Mutating an antibody Fv against the ATP synthase epsilon chain

The target is the ATP synthase epsilon chain from a Bacillota bacterium: MGSLRLRIVTPHQELLDDNVEMVILPGSEGELGVYPGHIPLVTTLRDGEIQAGKGEKERRFRVSGSWAKISSEQVIVLAREAELLDGVNR

The starting Fv, numbered sequentially along each chain: VH: QVQLKESGPGLVAPSQSLSITCTVSGFSLTDYFVSWIRQPPGKGLEWLGVIFYEDESLYNSAFLSRLSISKDNSKSQVFLKMNSLQTDDTAIYYCVRDGDGDQTVWGAGTTVTVSS VL: DVLMTQTPLSLPVSLGDQASISCRSSQSIDSSFSGSLLEWYLQKPGQSPQLLIYKLSNRASGVPDRFSGSGSGTDFTLKINRVEAEDLGLYYCFQNHHMTFTFGGGTKLEIK

In silico complex, binder last:
């Protein structure tokens, strides 16, 4: 029932600051799923996609040159470059 | 018009802490990240870390245990603190506006000498 | 960390020569957005580094067209056509794709 504050930041703007039930990150060793209560972790991300939440409220972001700072109730993604992937027909 | 100016102690004894203030003008710290980079005498450049929120930073892993970067957006100031200085921490210390390419701007640097 | 290896360490030239400086990364620094995230800097004596090239091949504002950057993946080159006295100094490559961001060891461009 907990929530996770997910923030996605580039040098020029904050693309997301929202509560989500989980996030999937493109970790260097494979997909990294983060739920509330995750142990603290700072990790480099590979180029790939972030899945913010799931189901109908799912949002996806493409990121490059990025890291994640993970705590029990927050994930901050710092990316050199990022964009929201909102479907072809936006 | 964009400027970054470092102000530090000049001379510091070994085992003590370093504090440097970077004062910025011509841009808002809410719009840009700031990195710290140093250059030991006669040596190359070494990236130390970046700050992207007032107390959220990422660090070069070699300095993670003794380096702290913070900022005060309302004062237009970024702060570097480094503990447990040794003589090989002698360097010119730069703050750098992290631009996406050609928006990058370097401060003039401040020399820190670690010596008894 | 990504190791950036520059060669040569010292490059003696005569004014008017073409100079070529190599930078190699220990792994790819290609971004899925923008290609290689490689920068070149010149540091003249007593000055802070100044940006010459960003994102592999784009000249920074005010940089003469005698400077050009090229390469891909792990192999990168800065070329200086017809070296002038103002071009002398220390050149650094820099990757800002993988954290920790890393510089090459430097190349000193100097008069023969």
């Amino acid at each position: 029932m907990g929530s996770l504050r997910l923030r996605i930041v580039t040098p020029h703007q904050e693309l997301l600051d929202d509560n989500v039930e989980m996030v999937i990150l493109p970790g260097s060793e494979g997909e990294l799923g983060v739920y509330p209560g995750h142990i603290p972790l700072v990790t480099t991300l590979r180029d790939g996609e972030i899945q913010a939440g799931k189901g109908e409220k799912e949002r996806r972001f493409r990121v490059s040159g990025s890291w994640a700072k993970i705590s029990s109730e927050q994930v901050i993604v710092l990316a050199r470059e990022a964009e929201l992937l909102d479907g072809v027909n936006r | 018009q964009v400027q970054l100016k470092e102000s530090g102690p000049g001379l510091v004894a070994p085992s003590q802490s370093l504090s440097i203030t970077c004062t910025v003008s011509g841009f808002s710290l809410t719009d840009y990240f700031v990195s710290w980079i140093r250059q030991p005498p006669g040596k190359g450049l070494e990236w130390l870390g970046v700050i992207f929120y007032e107390d959220e930073s990422l660090y070069n892993s070699a300095f993670l245990s003794r380096l702290s970067i913070s900022k005060d957006n309302s004062k237009s100031q970024v702060f570097l603190k480094m503990n447990s200085l040794q003589t090989d921490d002698t360097a010119i210390y730069y703050c750098v506006r992290d631009g996406d390419g050609d928006q990058t701007v370097w401060g003039a640097g401040t020399t820190v000498t670690v010596s008894s | 960390d990504v190791l950036m290896t520059q060669t040569p360490l010292s490059l003696p030239v005569s004014l008017g020569d073409q100079a070529s400086i190599s930078c190699r990364s220990s792994q790819s620094i290609d971004s899925s957005f923008s290609g290689s995230l490689l920068e070149w800097y010149l540091q003249k004596p007593g000055q802070s580094p100044q940006l010459l090239i960003y994102k592999l091949s784009n000249r920074a504002s005010g940089v003469p067209d005698r400077f050009s950057g090229s390469g891909s993946g792990t192999d990168f080159t800065l070329k200086i056509n017809r070296v002038e006295a103002e071009d002398l100094g220390l050149y650094y490559c820099f990757q800002n794709h993988h954290m920790t961001f890393t510089f090459g060891g430097g190349t000193k461009l100097e008069i023969k």

All structures and outcomes described here are computed predictions rather than measurements, and real binding may differ.

Trial 1. The binder bearing light-chain serine 32 to isoleucine is predicted to engage the target about as tightly as the starting design. Isoleucine keeps the backbone hydrogen bond to target Asp47, but trades the hydrogen bonds to target Arg62 for packing against both residues. Some heavy-chain packing also disappears, so gains and losses may cancel. The starting design remains the template, the best design so far, on which each trial builds.

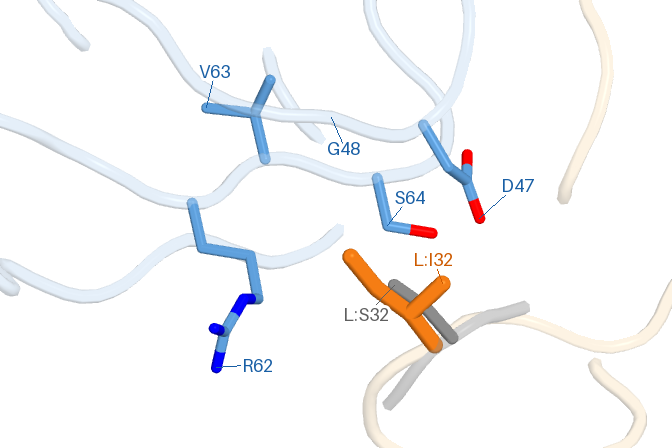
Light-chain serine 32 (gray) to isoleucine (orange), with target Asp47, Gly48, Arg62, Val63 and Ser64 in blue. Dashes in these pictures mark polar contacts in a single prediction; the text follows the consensus of the predictions, so the two can differ.

Trial 2. Heavy-chain tyrosine 53 to tryptophan, heavy-chain leucine 58 to alanine and light-chain phenylalanine 101 to tyrosine together have a favorable predicted effect on binding. Tryptophan keeps tyrosine's contact with target Val9, leaves Arg7, Glu14 and Ile76, and settles against Thr10, Pro11 and Leu78, hydrogen bonding to the Thr10 backbone. The smaller alanine retains target Trp67 but loses Leu78. At light-chain 101, packing against target Arg80 becomes a hydrogen bond, and heavy-chain Glu54 gains a salt bridge to target Arg7. The credit cannot be divided, and all three mutations enter the template.

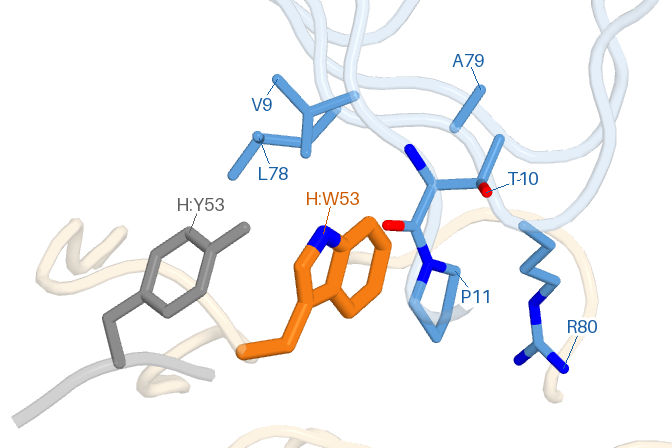
Heavy-chain tyrosine 53 to tryptophan near target Val9, Thr10, Pro11 and Leu78, with the old binder laid onto the new pose.

Trial 3. Consider heavy-chain serine 57 to proline, heavy-chain alanine 58 to serine and light-chain phenylalanine 33 to glutamate, which together greatly worsen predicted binding. In the template, both heavy-chain residues lie by target Trp67, and the phenylalanine rests on target Ser64 and Glu81. The variant cannot be placed reliably, so its contacts are unknown. Glutamate might repel Glu81, or proline might distort CDR-H2. The template stands.

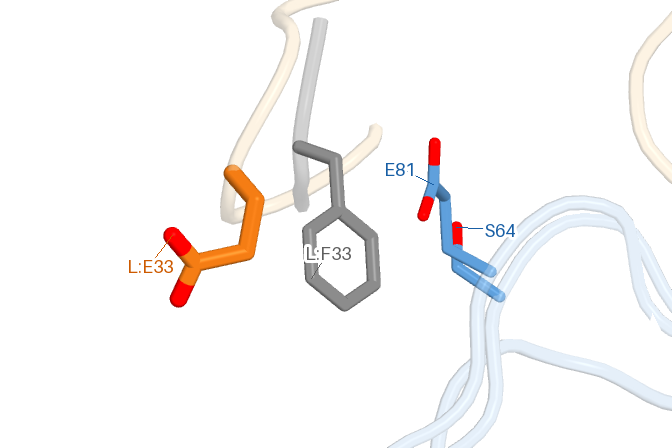
Light-chain phenylalanine 33 to glutamate near target Ser64 and Glu81, with the variant laid onto the earlier design's pose.

Trial 4. Once light-chain phenylalanine 33 to arginine is introduced, the Fv is predicted to become a weaker binder. The ring's packing against target Ser64 and Glu81 gives way to a salt bridge with Glu83, but the new positive charge lies close to target Arg62. Light-chain Ser32 also loses its backbone hydrogen bond to target Asp47. This patch of mixed charges probably suits a neutral ring better, and phenylalanine stays.

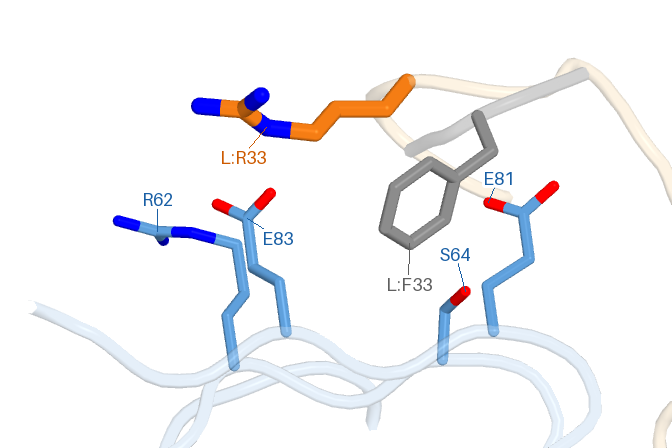
Light-chain phenylalanine 33 to arginine, with target Arg62, Ser64, Glu81 and Glu83.

Trial 5. For heavy-chain aspartate 31 to glutamate, the model expects binding to fall. Either side chain in this CDR-H1 position only grazes target Pro11, and heavy-chain Gly99 even gains a backbone hydrogen bond to target Arg80. The contacts do not explain the decline, and the mutation is dropped.

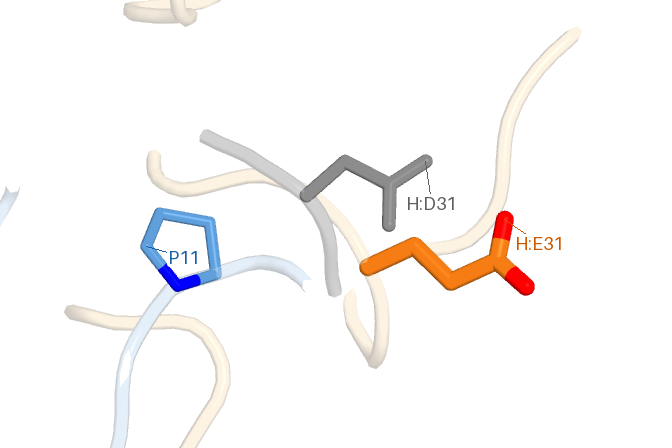
Heavy-chain aspartate 31 to glutamate, beside target Pro11.

Trial 6. The binder bearing light-chain serine 32 to leucine is predicted to engage the target more tightly than the template does. Leucine gives up serine's side-chain hydrogen bond to target Asp47, keeps the backbone one, and lies against Asp47 and Arg62. Elsewhere, light-chain Met99 gains contact with target Thr44, while the losses include the salt bridge from heavy-chain Asp98 to target Arg80. Isoleucine makes the same local contacts in trial 1 without benefit, so side-chain shape or the changed template may matter. Leucine is carried forward.

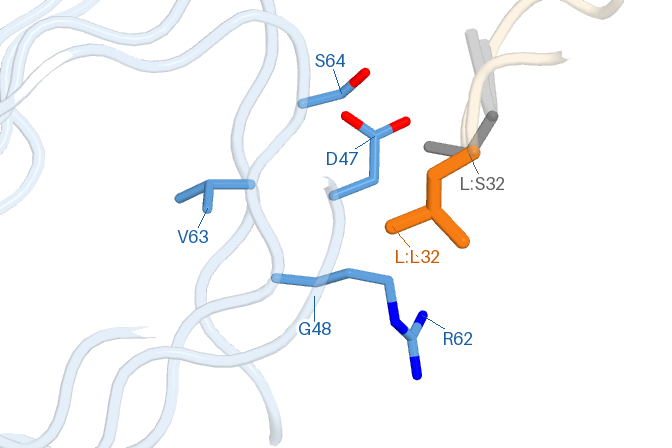
Light-chain serine 32 to leucine, with target Asp47, Gly48, Arg62, Val63 and Ser64.

Trial 7. The predicted effect of light-chain methionine 99 to proline is unfavorable for binding. This CDR-L3 position shifts from target Thr44 to Gly65, Ser66 and Trp67. Among other rearrangements, heavy-chain Asp98 regains its salt bridge, but heavy-chain Trp53 loses target Leu78 and Ala79. Proline restricts the backbone, which may not suit this loop. Methionine stays.

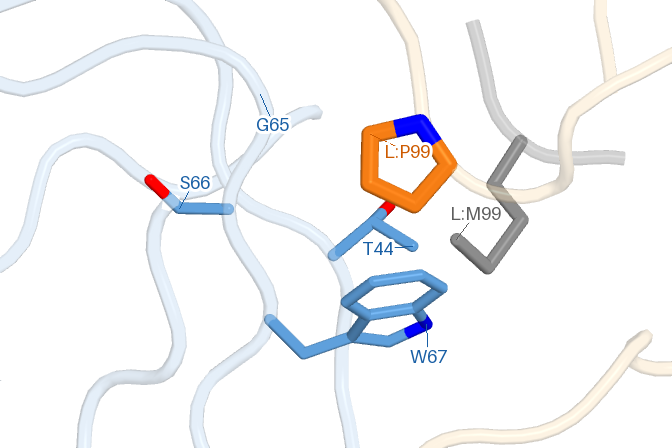
Light-chain methionine 99 to proline, with target Thr44, Gly65, Ser66 and Trp67.

Trial 8. Consider heavy-chain aspartate 98 to glutamate, which sharply worsens predicted binding. The CDR-H3 aspartate has no consistent contact in this template, and glutamate only brushes target Arg80. Heavy-chain Trp53 loses target Leu78 and its hydrogen bond to Thr10, while heavy-chain Glu54 approaches the like charge of target Glu14. One extra methylene appears to unsettle the wider pose, and aspartate is retained.

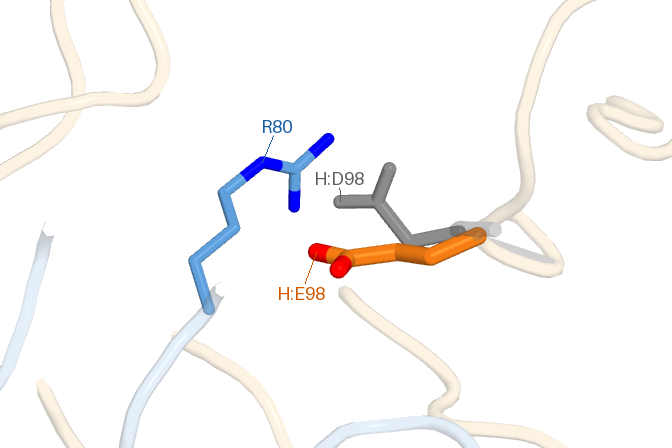
Heavy-chain aspartate 98 to glutamate near target Arg80, with the old binder laid onto the new pose.

Trial 9. Once heavy-chain phenylalanine 33 to leucine is introduced, the Fv is predicted to become a tighter binder. Phenylalanine leans on target Arg80, whereas leucine makes no lasting contact, and the salt bridge from heavy-chain Asp98 to Arg80 returns. Removing the ring plausibly leaves room for that charge pair. Leucine joins the template.

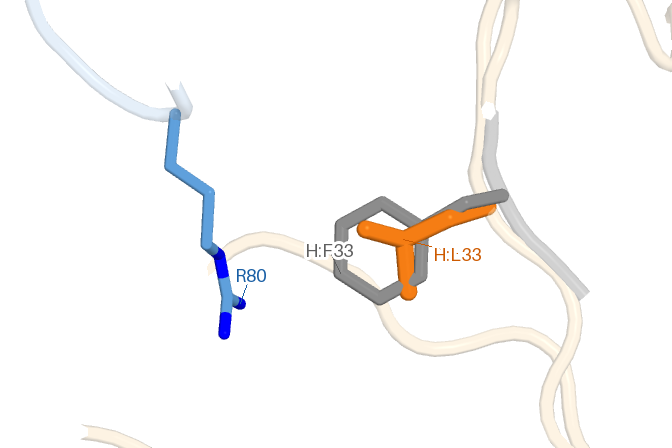
Heavy-chain phenylalanine 33 to leucine, with target Arg80.

Trial 10. For heavy-chain phenylalanine 52 to leucine, light-chain serine 34 to lysine and light-chain histidine 97 to asparagine, the model expects binding to fall steeply. In the template, the phenylalanine sits against target Trp67 and Leu78, the serine hydrogen bonds to target Glu81, and the histidine skims target Asp47 and Ser64. No dependable pose emerges for the variant, and no single mutation can be blamed. None is kept.

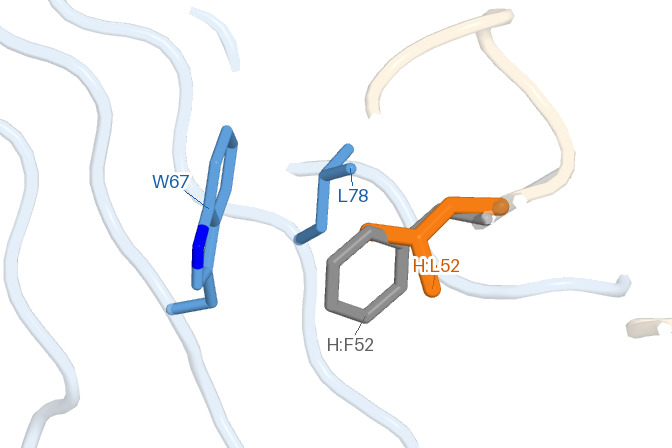
Heavy-chain phenylalanine 52 to leucine, with target Trp67 and Leu78.

Trial 11. The binder bearing heavy-chain phenylalanine 52 to serine, light-chain serine 31 to phenylalanine and light-chain asparagine 96 to isoleucine is predicted to engage the target far less tightly than the template does. Heavy-chain Ser52 keeps target Leu78 but loses Trp67. Light-chain Phe31 only grazes target Asp47, and neighboring Phe33 loses target Val63 and Ser64. Light-chain Ile96 lacks asparagine's backbone hydrogen bond to target Arg80. Any of these losses could contribute, and the template is unchanged.

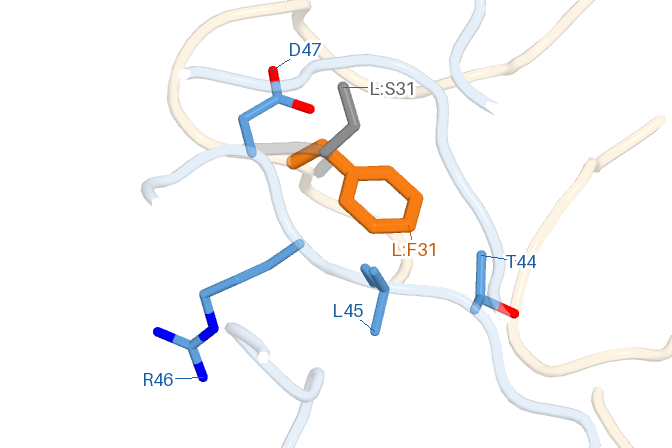
Light-chain serine 31 to phenylalanine near target Thr44, Leu45, Arg46 and Asp47, with the old binder laid onto the new pose.

Trial 12. Light-chain methionine 99 to proline, now on the template with heavy-chain Leu33, has a strongly unfavorable predicted effect. Methionine scarcely reaches target Thr44, while proline contacts both Thr44 and Trp67, so the contacts do not account for the result. A backbone cost would fit both proline trials at this position. Methionine again stays.

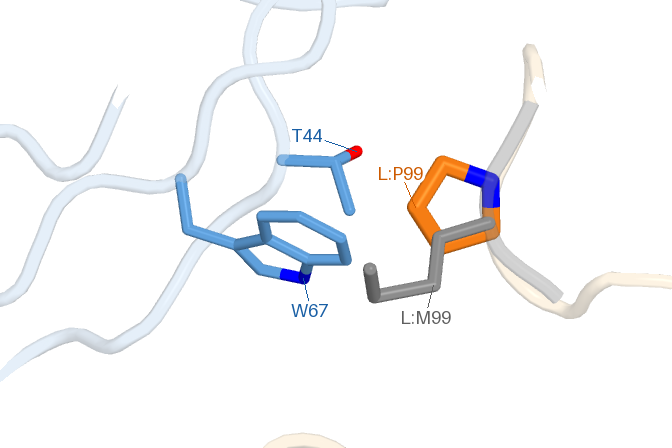
Light-chain methionine 99 to proline, with target Thr44 and Trp67.

Trial 13. Consider light-chain leucine 37 to tryptophan, which improves predicted binding. Leucine has no stable contact, but the larger indole reaches target Arg80 and Glu81 and hydrogen bonds to the latter. Light-chain Ser31 gains hydrogen bonds to target Ser64 and Glu81, and light-chain Leu32 adds target Gly48. Tryptophan seems to fill a gap and help seat CDR-L1, and it enters the template.

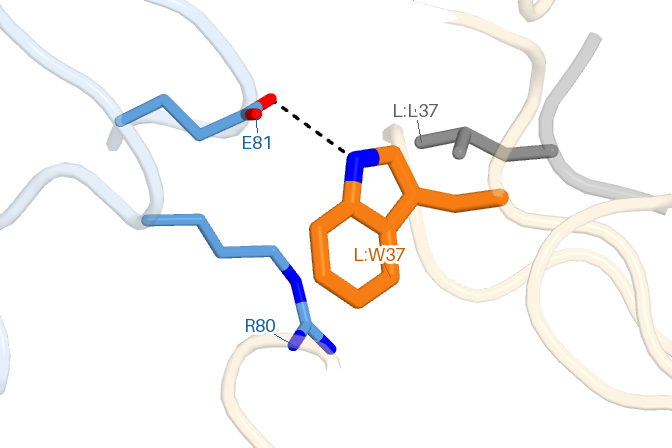
Light-chain leucine 37 to tryptophan, with target Arg80 and Glu81.

Trial 14. Once heavy-chain phenylalanine 52 to tryptophan is introduced, the Fv is predicted to become a much weaker binder. The new ring keeps target Leu78 but leaves Trp67 for Val9, Thr10, Pro11 and Ala79. Heavy-chain Trp53 loses target Leu78 and Ala79, which suggests that the adjacent indoles compete for one surface. Phenylalanine stays.

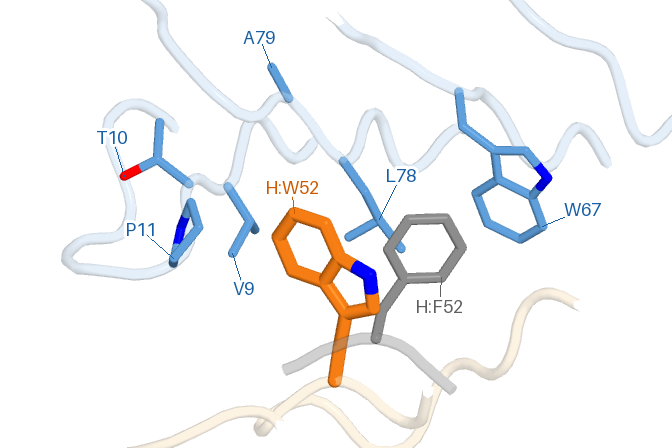
Heavy-chain phenylalanine 52 to tryptophan, with target Val9, Thr10, Pro11, Trp67, Leu78 and Ala79.

Trial 15. For heavy-chain serine 57 to leucine, light-chain asparagine 96 to aspartate and light-chain tyrosine 101 to phenylalanine, the model expects binding to fall sharply. Heavy-chain 57 still only brushes target Trp67, and light-chain 96 keeps its backbone hydrogen bond to target Arg80. Phenylalanine, lacking the hydroxyl, loses tyrosine's hydrogen bond to Arg80. That is a plausible cause, although the trial does not isolate it. All three mutations are dropped.

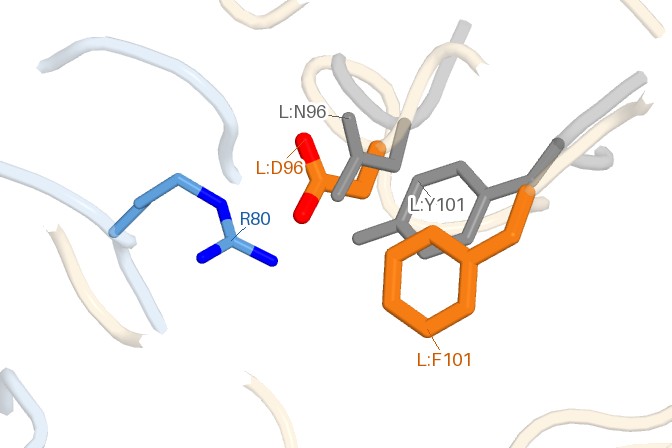
Light-chain asparagine 96 to aspartate and tyrosine 101 to phenylalanine, with target Arg80.

The best design is the template from trial 13, predicted to bind far better than the start, with a confidently modelled interface. It carries heavy-chain Leu33, Trp53 and Ala58, and light-chain Leu32, Trp37 and Tyr101: VH: QVQLKESGPGLVAPSQSLSITCTVSGFSLTDYLVSWIRQPPGKGLEWLGVIFWEDESAYNSAFLSRLSISKDNSKSQVFLKMNSLQTDDTAIYYCVRDGDGDQTVWGAGTTVTVSS VL: DVLMTQTPLSLPVSLGDQASISCRSSQSIDSLFSGSWLEWYLQKPGQSPQLLIYKLSNRASGVPDRFSGSGSGTDFTLKINRVEAEDLGLYYCFQNHHMTYTFGGGTKLEIK

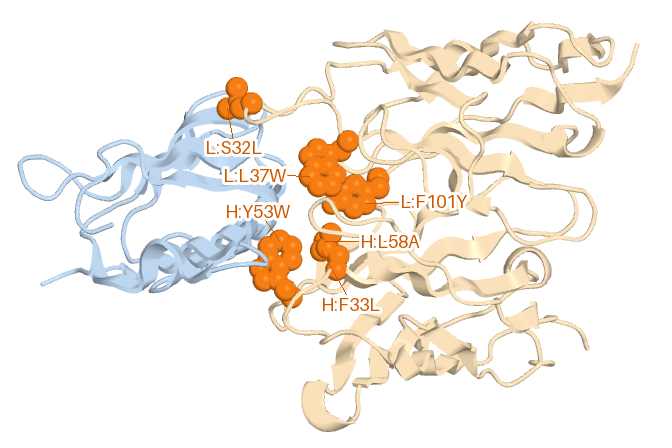
The final complex, with the target pale blue, the binder pale orange and side chains that differ from the start as orange spheres.

Against this target, the predictions favor two aromatic rings in CDR-H2: heavy-chain Phe52 on target Trp67 and Leu78, and heavy-chain Trp53 across target Val9 to Pro11, Leu78 and Ala79. Beside them, acidic heavy-chain Glu54 and Glu56 pair with target Arg7 and Lys69. Target Arg80 takes polar partners, including heavy-chain Asp98, light-chain Tyr101 and the light-chain Asn96 backbone, with leucine preferred over phenylalanine at heavy-chain 33. Around target Asp47, Arg62, Ser64 and Glu81, the predictions favor large neutral side chains in light-chain Leu32, Phe33 and Trp37, alongside the small, hydrogen-bonding Ser31. They disfavor charge at light-chain 33, proline at light-chain 99, tryptophan at heavy-chain 52, and lengthening heavy-chain Asp31 or Asp98 to glutamate. Smaller residues at heavy-chain 52 also fare poorly, though they are tested only alongside other mutations.